# Designing an antibody against a bacterial carrier domain

The target is a bacterial carrier domain-containing protein, or possibly one domain of it. The site is mostly helical, with exposed hydrophobic side chains among polar and charged ones. The binder is an antibody Fv.

Target sequence: MISDKLKKSILKTLELEDWDIRDETTADQIPGWDSLNHVRVIMDVEKAYSVRLKGLEILKLKNIGELQRLVDSKHG

Starting design: VH: QVQLQESGPGLVKPSQTLSLTCSFSGFSLSTSGMGVGWIRQPSGKGLEWLAHIDSKDKKYYNPSLKSRLTISKDTSKNQVSLKITSVTAADTAVYFCAHVLYPGFLLLYWGQGTLVTVSS VL: DIQMTQSTSSLSASVGDRVTITCRASQSVHEVFNWYQQKPGKAVKLLIYYARYLNSGVPSRFSGSGSGTDYTLTISSLQQEDFATYFCQQTVNLPLTFGQGTKLEIK

Computed backbone of the complex, before any changes:
Amino acid sequence: MISDKLKKSILKTLELEDWDIRDETTADQIPGWDSLNHVRVIMDVEKAYSVRLKGLEILKLKNIGELQRLVDSKHG
Amino acid sequence: QVQLQESGPGLVKPSQTLSLTCSFSGFSLSTSGMGVGWIRQPSGKGLEWLAHIDSKDKKYYNPSLKSRLTISKDTSKNQVSLKITSVTAADTAVYFCAHVLYPGFLLLYWGQGTLVTVSS
Amino acid sequence: DIQMTQSTSSLSASVGDRVTITCRASQSVHEVFNWYQQKPGKAVKLLIYYARYLNSGVPSRFSGSGSGTDYTLTISSLQQEDFATYFCQQTVNLPLTFGQGTKLEIK
Repeated sequence: MISDKLKKSILKTLELEDWDIRDETTADQIPGWDSLNHVRVIMDVEKAYSVRLKGLEILKLKNIGELQRLVDSKHG
Repeated sequence: QVQLQESGPGLVKPSQTLSLTCSFSGFSLSTSGMGVGWIRQPSGKGLEWLAHIDSKDKKYYNPSLKSRLTISKDTSKNQVSLKITSVTAADTAVYFCAHVLYPGFLLLYWGQGTLVTVSS
Repeated sequence: DIQMTQSTSSLSASVGDRVTITCRASQSVHEVFNWYQQKPGKAVKLLIYYARYLNSGVPSRFSGSGSGTDYTLTISSLQQEDFATYFCQQTVNLPLTFGQGTKLEIK
């Protein structure tokens, strides 16, 4: 389940008013998710959750649900 | 463990078509977010991106070479091919294939490269 | 096209030295920026991606920093196996472009 916090962070970075984001949603299914915005989404999520993600953790992400679980696993 | 290996002709005469094959293992082009790209390096100098192809068969070409390049994949064989038409001495280089990870066009794993010399 | 410039083509250093390699982009690349290591006869190795994330298996003596147009790769204590050529790269825009490389040589 994608939290409102994560959804709002992604939509703000991508400059979208709304989009249907589900656990299985991949980055290529979301408008505007290019190379630049991929890095921005990661860094803005780190800022929103006050966490630092590791390189290996980022490379393993297959979908938004995995991103949600990753940020939930951090306790800062 | 991801591995990629380039194969090519070694020597090609000017004006002919250079054909390269990348054989890989440890990932599949049937998987979303996966791709393969080609980069070359002329002797003693920098790297030049040529092309890449993703799991959805979307193809990306360096605009400076686009008219001469054709990239294609065979997902069942884990192979990607690159053809360069009308070669000249300027096409002499080491050619690398690499695993491209999307989004971000990250060149995560590279082959060891294969030398192609264009000479009469 | 975004040009990537490594102003130093060759550096001499000794084992144990702190080494800094710089790269400048012709326009902002917004940390969509990578560092690679190349040794003769071997596969090119991704070291740092998105300016600062360390790739799996890369020693912690390597680090990356920078923003906008200016980026830096640092090796905190140079080891024998670190003598190689280092390339920067941007992936913010196509065509993907690389710096010319900085060869790190034993002093």

Every structure and binding effect described here is computed, and none is measured. Antibody residues carry H: for the heavy chain or L: for the light chain, and unprefixed residues belong to the target. Numbering runs sequentially along each chain. Each mutant is built on and compared with the reference, the best design so far.

## L:H30I

L:His30, in CDR-L1, rests against Leu36. What happens with isoleucine in its place?

Prediction: The mutant comes out far behind, with no reliable pose. A branched aliphatic side chain may be a poor substitute for the flat, polar ring, even beside a leucine.

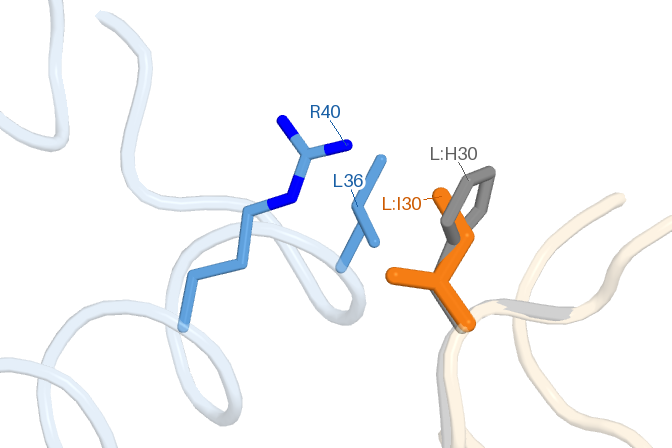
L:H30I laid onto the reference pose near Leu36 and Arg40, with the old side chain gray, the new one orange and target residues blue. Here and below, any dashes link polar atoms that lie close in one sampled model; the description keeps to bonds found in a majority of the models.

## H:G104T + L:H30Y

H:Gly104, in CDR-H3, grazes Ser35, while L:His30 contacts Leu36. How do larger side chains fare at both?

Prediction: The calculation disfavors the pair. H:Thr104 makes a backbone hydrogen bond to Ser35 and meets His38, and L:Tyr30 reaches both Leu36 and Arg40. However, H:Pro103 loses Trp33, so the added contacts may come at the cost of loop fit.

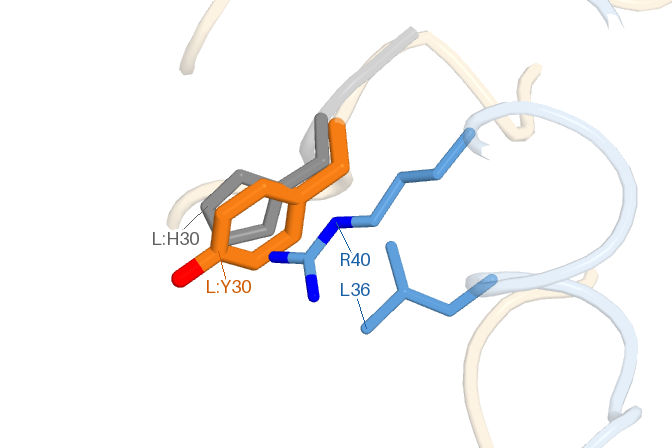
L:H30Y beside Leu36 and Arg40.

## H:P103E + L:V32I

H:Pro103 nestles against Ala27, Trp33 and His38, and L:Val32 against Ser35, Leu36 and Val39. What do glutamate and isoleucine do here?

Prediction: Binding is far less likely by the model, which finds no dependable pose. A charge replacing the rigid proline is a plausible cause, though isoleucine could also crowd its neighbors.

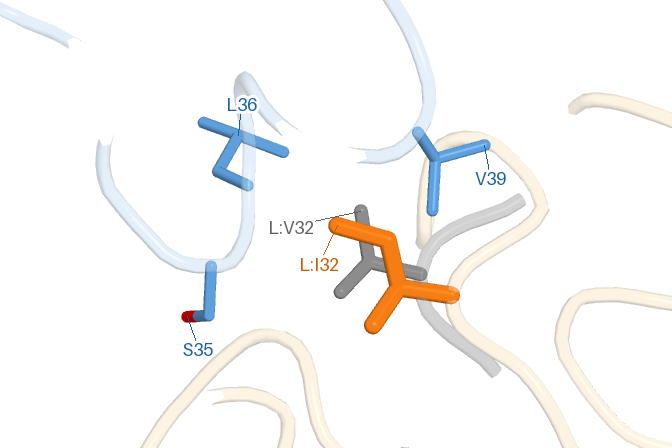
L:V32I with Ser35, Leu36 and Val39.

## L:E31N

L:Glu31 lies against Met43. Does a shorter, neutral asparagine change anything?

Prediction: The two come out about level, and the reference stays. L:Asn31 still meets Met43, suggesting that this contact does not need a charge.

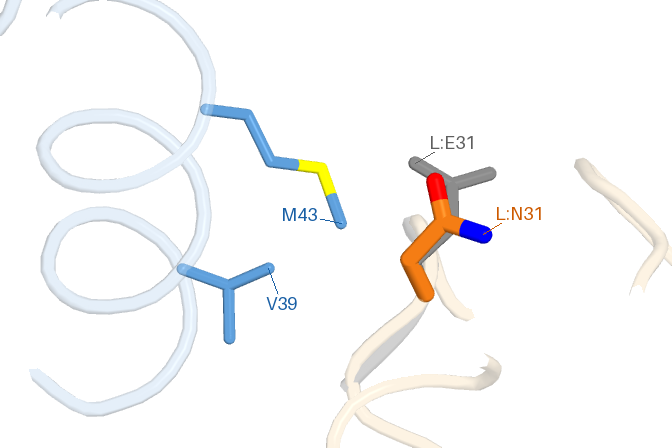
L:E31N near Val39 and Met43.

## L:H30I + L:Y53R

L:His30 contacts Leu36. In CDR-L2, L:Tyr53 hydrogen-bonds to Glu46 and lies against it, Gly55 and Ile58. How does arginine there combine with L:H30I?

Prediction: This mutant falls far behind and cannot be placed reliably. L:H30I does the same alone, so arginine's own effect is unknown.

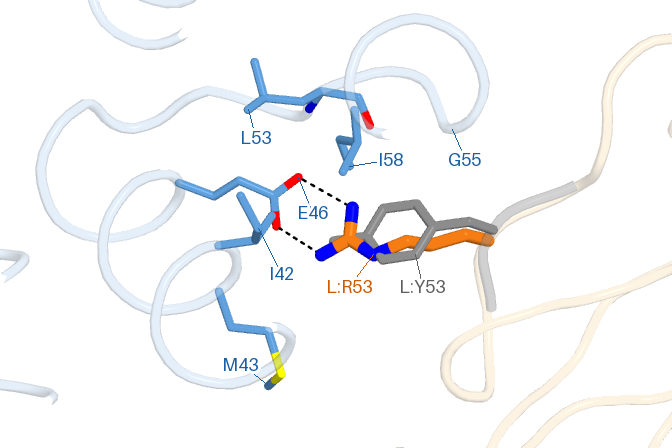
L:Y53R among target residues including Glu46, Gly55 and Ile58.

## H:G104D

H:Gly104 only brushes Ser35. What follows from putting aspartate there?

Prediction: The calculation strongly disfavors it and yields no trustworthy pose. The loop may need glycine's small size or backbone freedom, or may tolerate charge poorly.

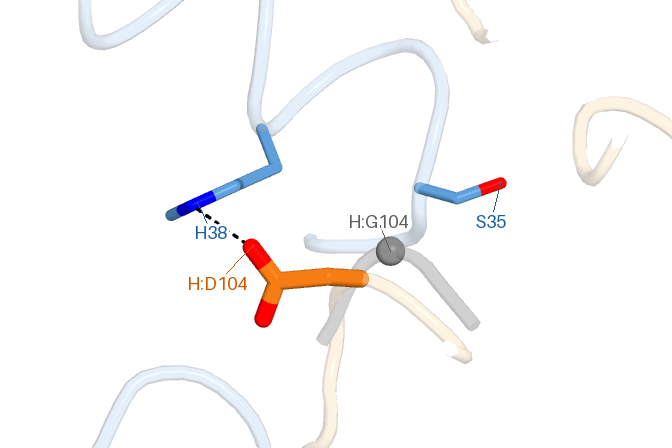
H:G104D beside Ser35 and His38.

## L:R52S

L:Arg52 contacts Met43 and forms a salt bridge with Glu46, but sits near the target's own positive Arg52. What does serine do to this balance?

Prediction: The mutant comes out behind, with an uncertain pose. Losing the salt bridge probably outweighs any relief from repulsion.

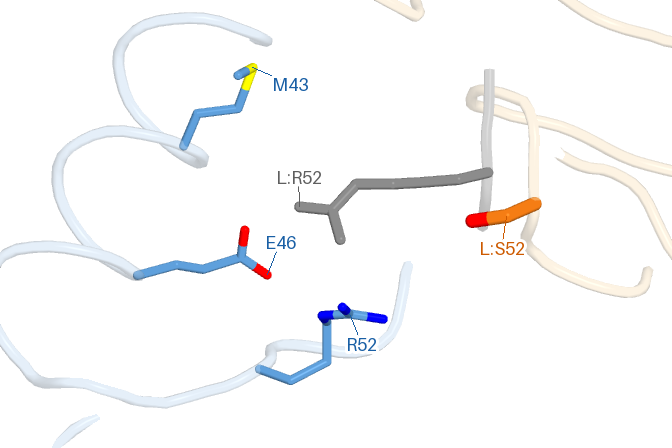
L:R52S with the target's Met43, Glu46 and Arg52.

## H:Y60S + L:L54F

H:Tyr60, in CDR-H2, has no lasting target contact, and L:Leu54, in CDR-L2, skims Gly55. Do serine and phenylalanine matter at these peripheral positions?

Prediction: The pair comes out far ahead and becomes the reference. H:Ser60 also lacks a lasting contact, and L:Phe54 only skims Gly55 and Leu56. The contacts do not explain the gain, and neither mutation can be credited alone.

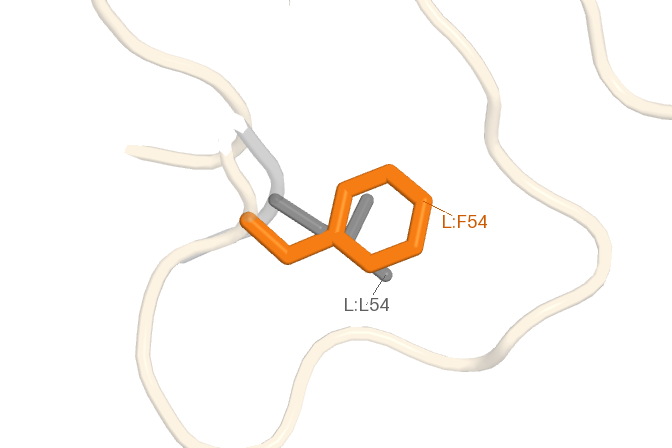
L:L54F, with no target residue close enough to draw.

## H:L108M

H:Leu108, in CDR-H3, lightly touches Leu59. How does the longer methionine compare?

Prediction: By the model, it is less likely to bind. H:Met108 makes fuller contact with Leu59, so contacts alone do not explain this. Ordering a more flexible side chain may carry a cost.

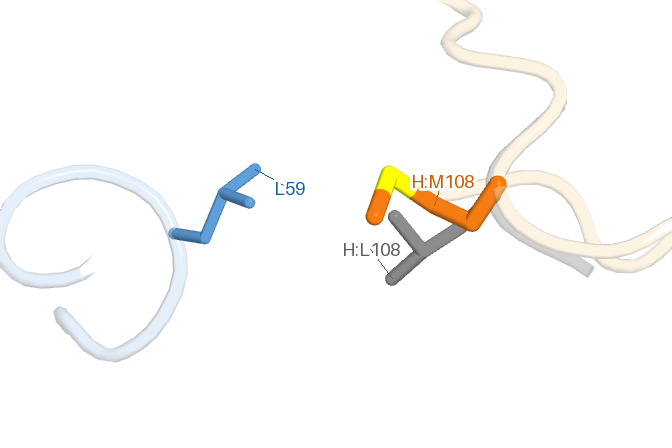
H:L108M next to Leu59.

## H:P103L + L:N55V

H:Pro103 sits against Ala27, Trp33 and His38, while L:Asn55 grazes Leu56 and Leu59. What happens with leucine and valine?

Prediction: The pair is heavily disfavored by the calculation, and no reliable pose emerges. Both mutants lacking the proline fare poorly, hinting that it shapes the loop, but neither isolates it.

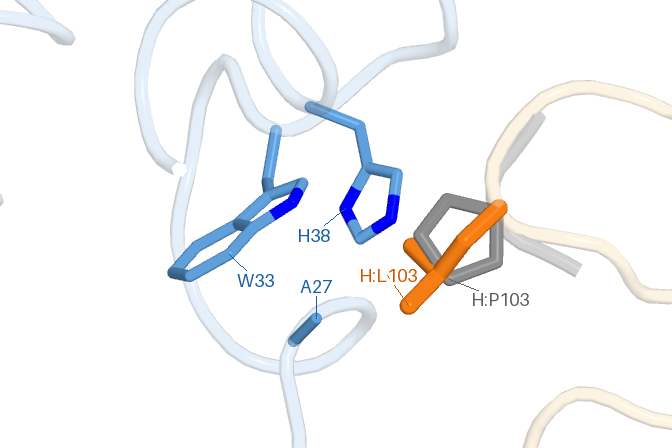
H:P103L with Ala27, Trp33 and His38.

## H:K56H + H:G104S

H:Lys56, in CDR-H2, forms a salt bridge with Asp28, and H:Gly104 brushes Ser35. How do histidine and serine serve instead?

Prediction: The mutant lands far behind. H:His56 only grazes Asp28, H:Ser104 skims Ser35 and His38, and L:Tyr50 loses Ile42. Shorter and mostly neutral, histidine probably cannot replace lysine's charge pairing, though losing glycine may also contribute.

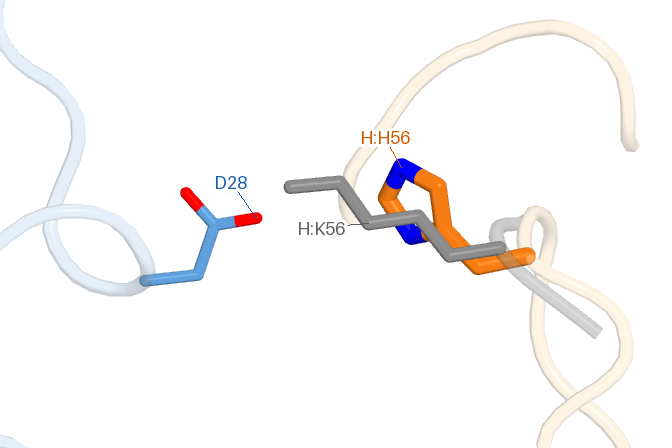
H:K56H beside Asp28.

## H:F105I

H:Phe105, in CDR-H3, makes marginal contact with Ser35. What comes of trading its ring for isoleucine?

Prediction: The calculation favors the mutant, which becomes the reference. H:Ile105 settles against Ser35, perhaps because a compact, branched side chain fits where a broad ring does not.

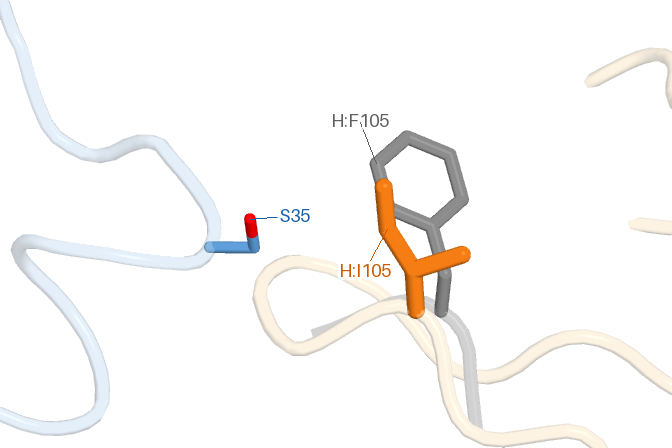
H:F105I next to Ser35.

## H:I105H

H:Ile105 now rests on Ser35. How does histidine suit this polar neighbor?

Prediction: The model makes binding far less likely. H:His105 scarcely reaches Ser35, much like phenylalanine. The position seems to prefer an aliphatic shape to either ring.

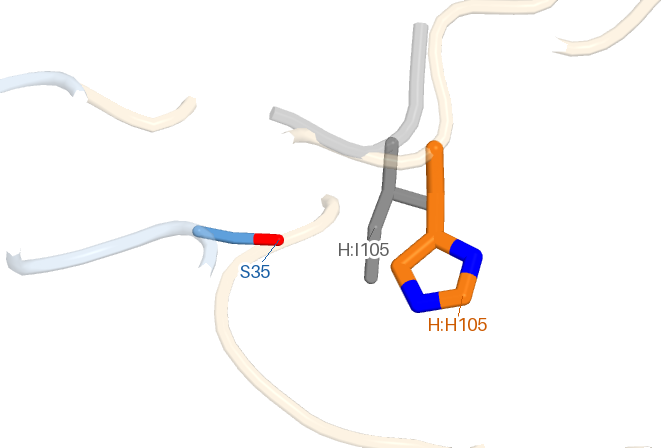
H:I105H next to Ser35.

## L:R52Q

L:Arg52 pairs with Glu46 close to the target's Arg52. What about glutamine, which is fairly long but neutral?

Prediction: It comes out behind. L:Gln52 loses the salt bridge and only brushes Met43. Together with the serine result, this suggests that the positive charge is worth keeping.

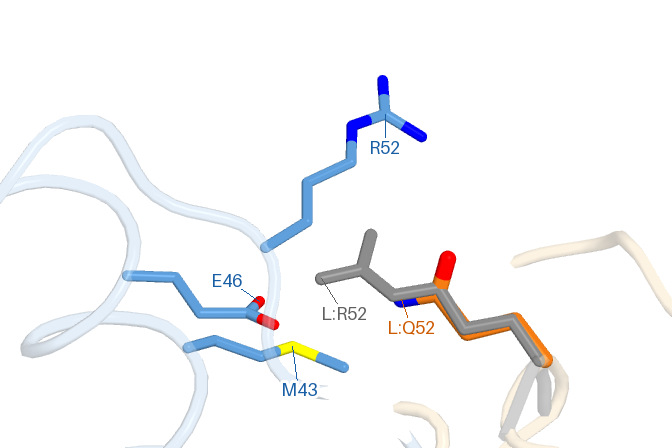
L:R52Q with the target's Met43, Glu46 and Arg52.

## L:Y49F

The framework residue L:Tyr49 hydrogen-bonds to the Gly55 backbone and lies against Gly55 and Leu59. What does removing its hydroxyl do?

Prediction: The mutant is more likely to bind, by the model, and becomes the reference. L:Phe49 gives up the hydrogen bond but keeps both neighbors and adds Ile58, while H:Leu108 closes onto Leu59. Better hydrophobic packing probably outweighs the lost bond.

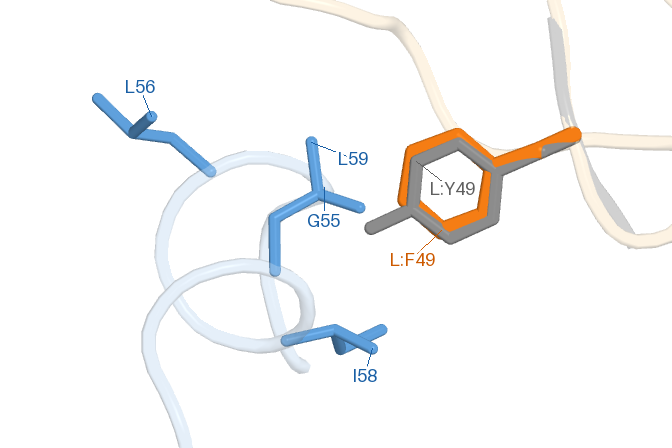
L:Y49F with Gly55, Leu56, Ile58 and Leu59.

## H:L101M + L:V32M

H:Leu101, in CDR-H3, contacts Leu59, and L:Val32 meets Ser35, Leu36 and Val39. How do two methionines compare?

Prediction: The calculation disfavors them. Both keep their partners, but H:Pro103 loses Ala27, L:Phe49 loses Ile58 and L:Tyr50 loses Ile42. One or both longer side chains may push the surfaces apart.

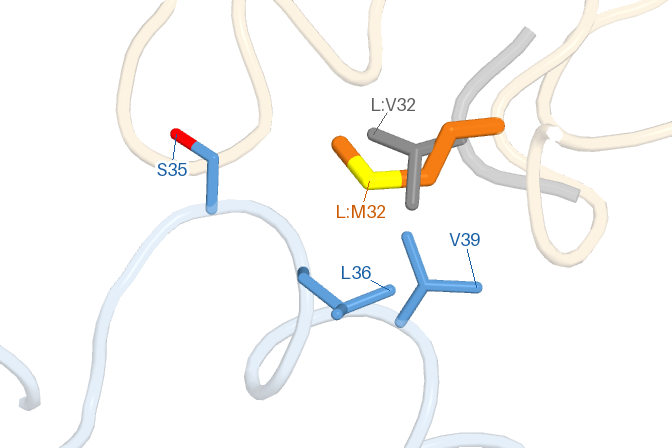
L:V32M with Ser35, Leu36 and Val39.

## H:S32N

H:Ser32, in CDR-H1, hydrogen-bonds to Asp28. What changes with asparagine?

Prediction: The calculation finds little difference, so serine stays. H:Asn32 also bonds to Asp28, suggesting that either small donor serves.

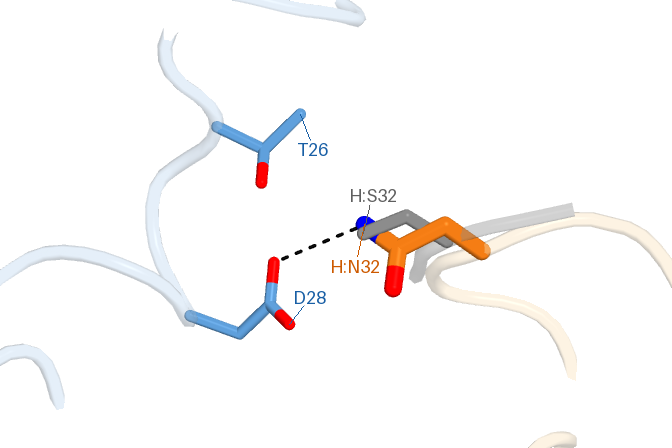
H:S32N near Thr26 and Asp28.

## H:L108G + L:Y53H

H:Leu108 rests on Leu59, while L:Tyr53 hydrogen-bonds to Glu46 and lies against it and Ile58. What is the effect of shrinking both?

Prediction: The pair comes out far behind. H:Gly108 has no lasting target contact, L:His53 meets Gly55 and Ile58 but loses Glu46, and L:Arg52 loses Met43. Lost packing, the lost hydrogen bond or both may be responsible.

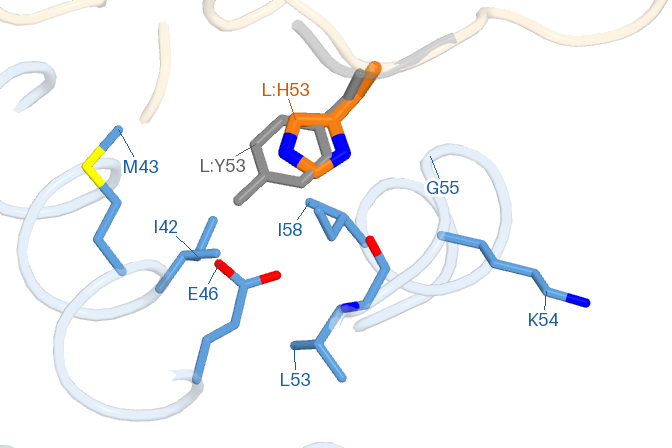
L:Y53H among target residues including Met43, Glu46, Gly55 and Ile58.

## H:Y60S + H:F105I + L:Y49F + L:L54F

The best design carries these four mutations. It comes out far ahead of the start in the prediction, and its interface is modelled with confidence.

Final design: VH: QVQLQESGPGLVKPSQTLSLTCSFSGFSLSTSGMGVGWIRQPSGKGLEWLAHIDSKDKKSYNPSLKSRLTISKDTSKNQVSLKITSVTAADTAVYFCAHVLYPGILLLYWGQGTLVTVSS VL: DIQMTQSTSSLSASVGDRVTITCRASQSVHEVFNWYQQKPGKAVKLLIFYARYFNSGVPSRFSGSGSGTDYTLTISSLQQEDFATYFCQQTVNLPLTFGQGTKLEIK

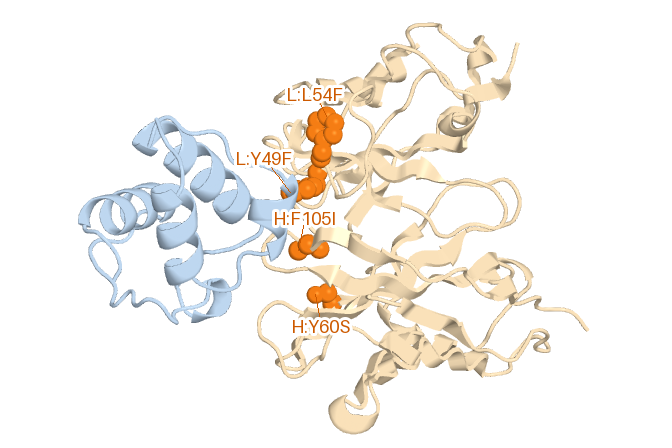
The whole final complex, with the target pale blue, the binder pale orange and side chains that differ from the start as orange spheres.

## What this target wants

The predictions favor closely fitted, largely nonpolar side chains over the helices. L:Phe49, H:Leu101 and H:Leu108 gather around Leu59, L:Val32 and L:Val92 cover Leu36, and L:Tyr50 spans His38, Val39 and Ile42. In CDR-H3, they favor H:Pro103 against Trp33 and His38, tiny H:Gly104, and aliphatic H:Ile105 against Ser35, which also takes a backbone hydrogen bond from L:Thr91. H:Ser60 and L:Phe54 are favored as a pair, for unexplained reasons.

The two acidic target residues appear to want a positive partner and a hydrogen-bond donor each: H:Lys56 and H:Ser32 for Asp28, and L:Arg52 and L:Tyr53 for Glu46. Asparagine is tolerated in place of H:Ser32 or L:Glu31.

Among single mutations, the predictions argue against neutralizing L:Arg52, or putting isoleucine at L:30, aspartate at H:104, histidine at H:105 or methionine at H:108. The cautions against replacing H:Pro103, H:Lys56, H:Leu101, L:Val32 and L:Tyr53 are less certain, because they rest on paired mutations.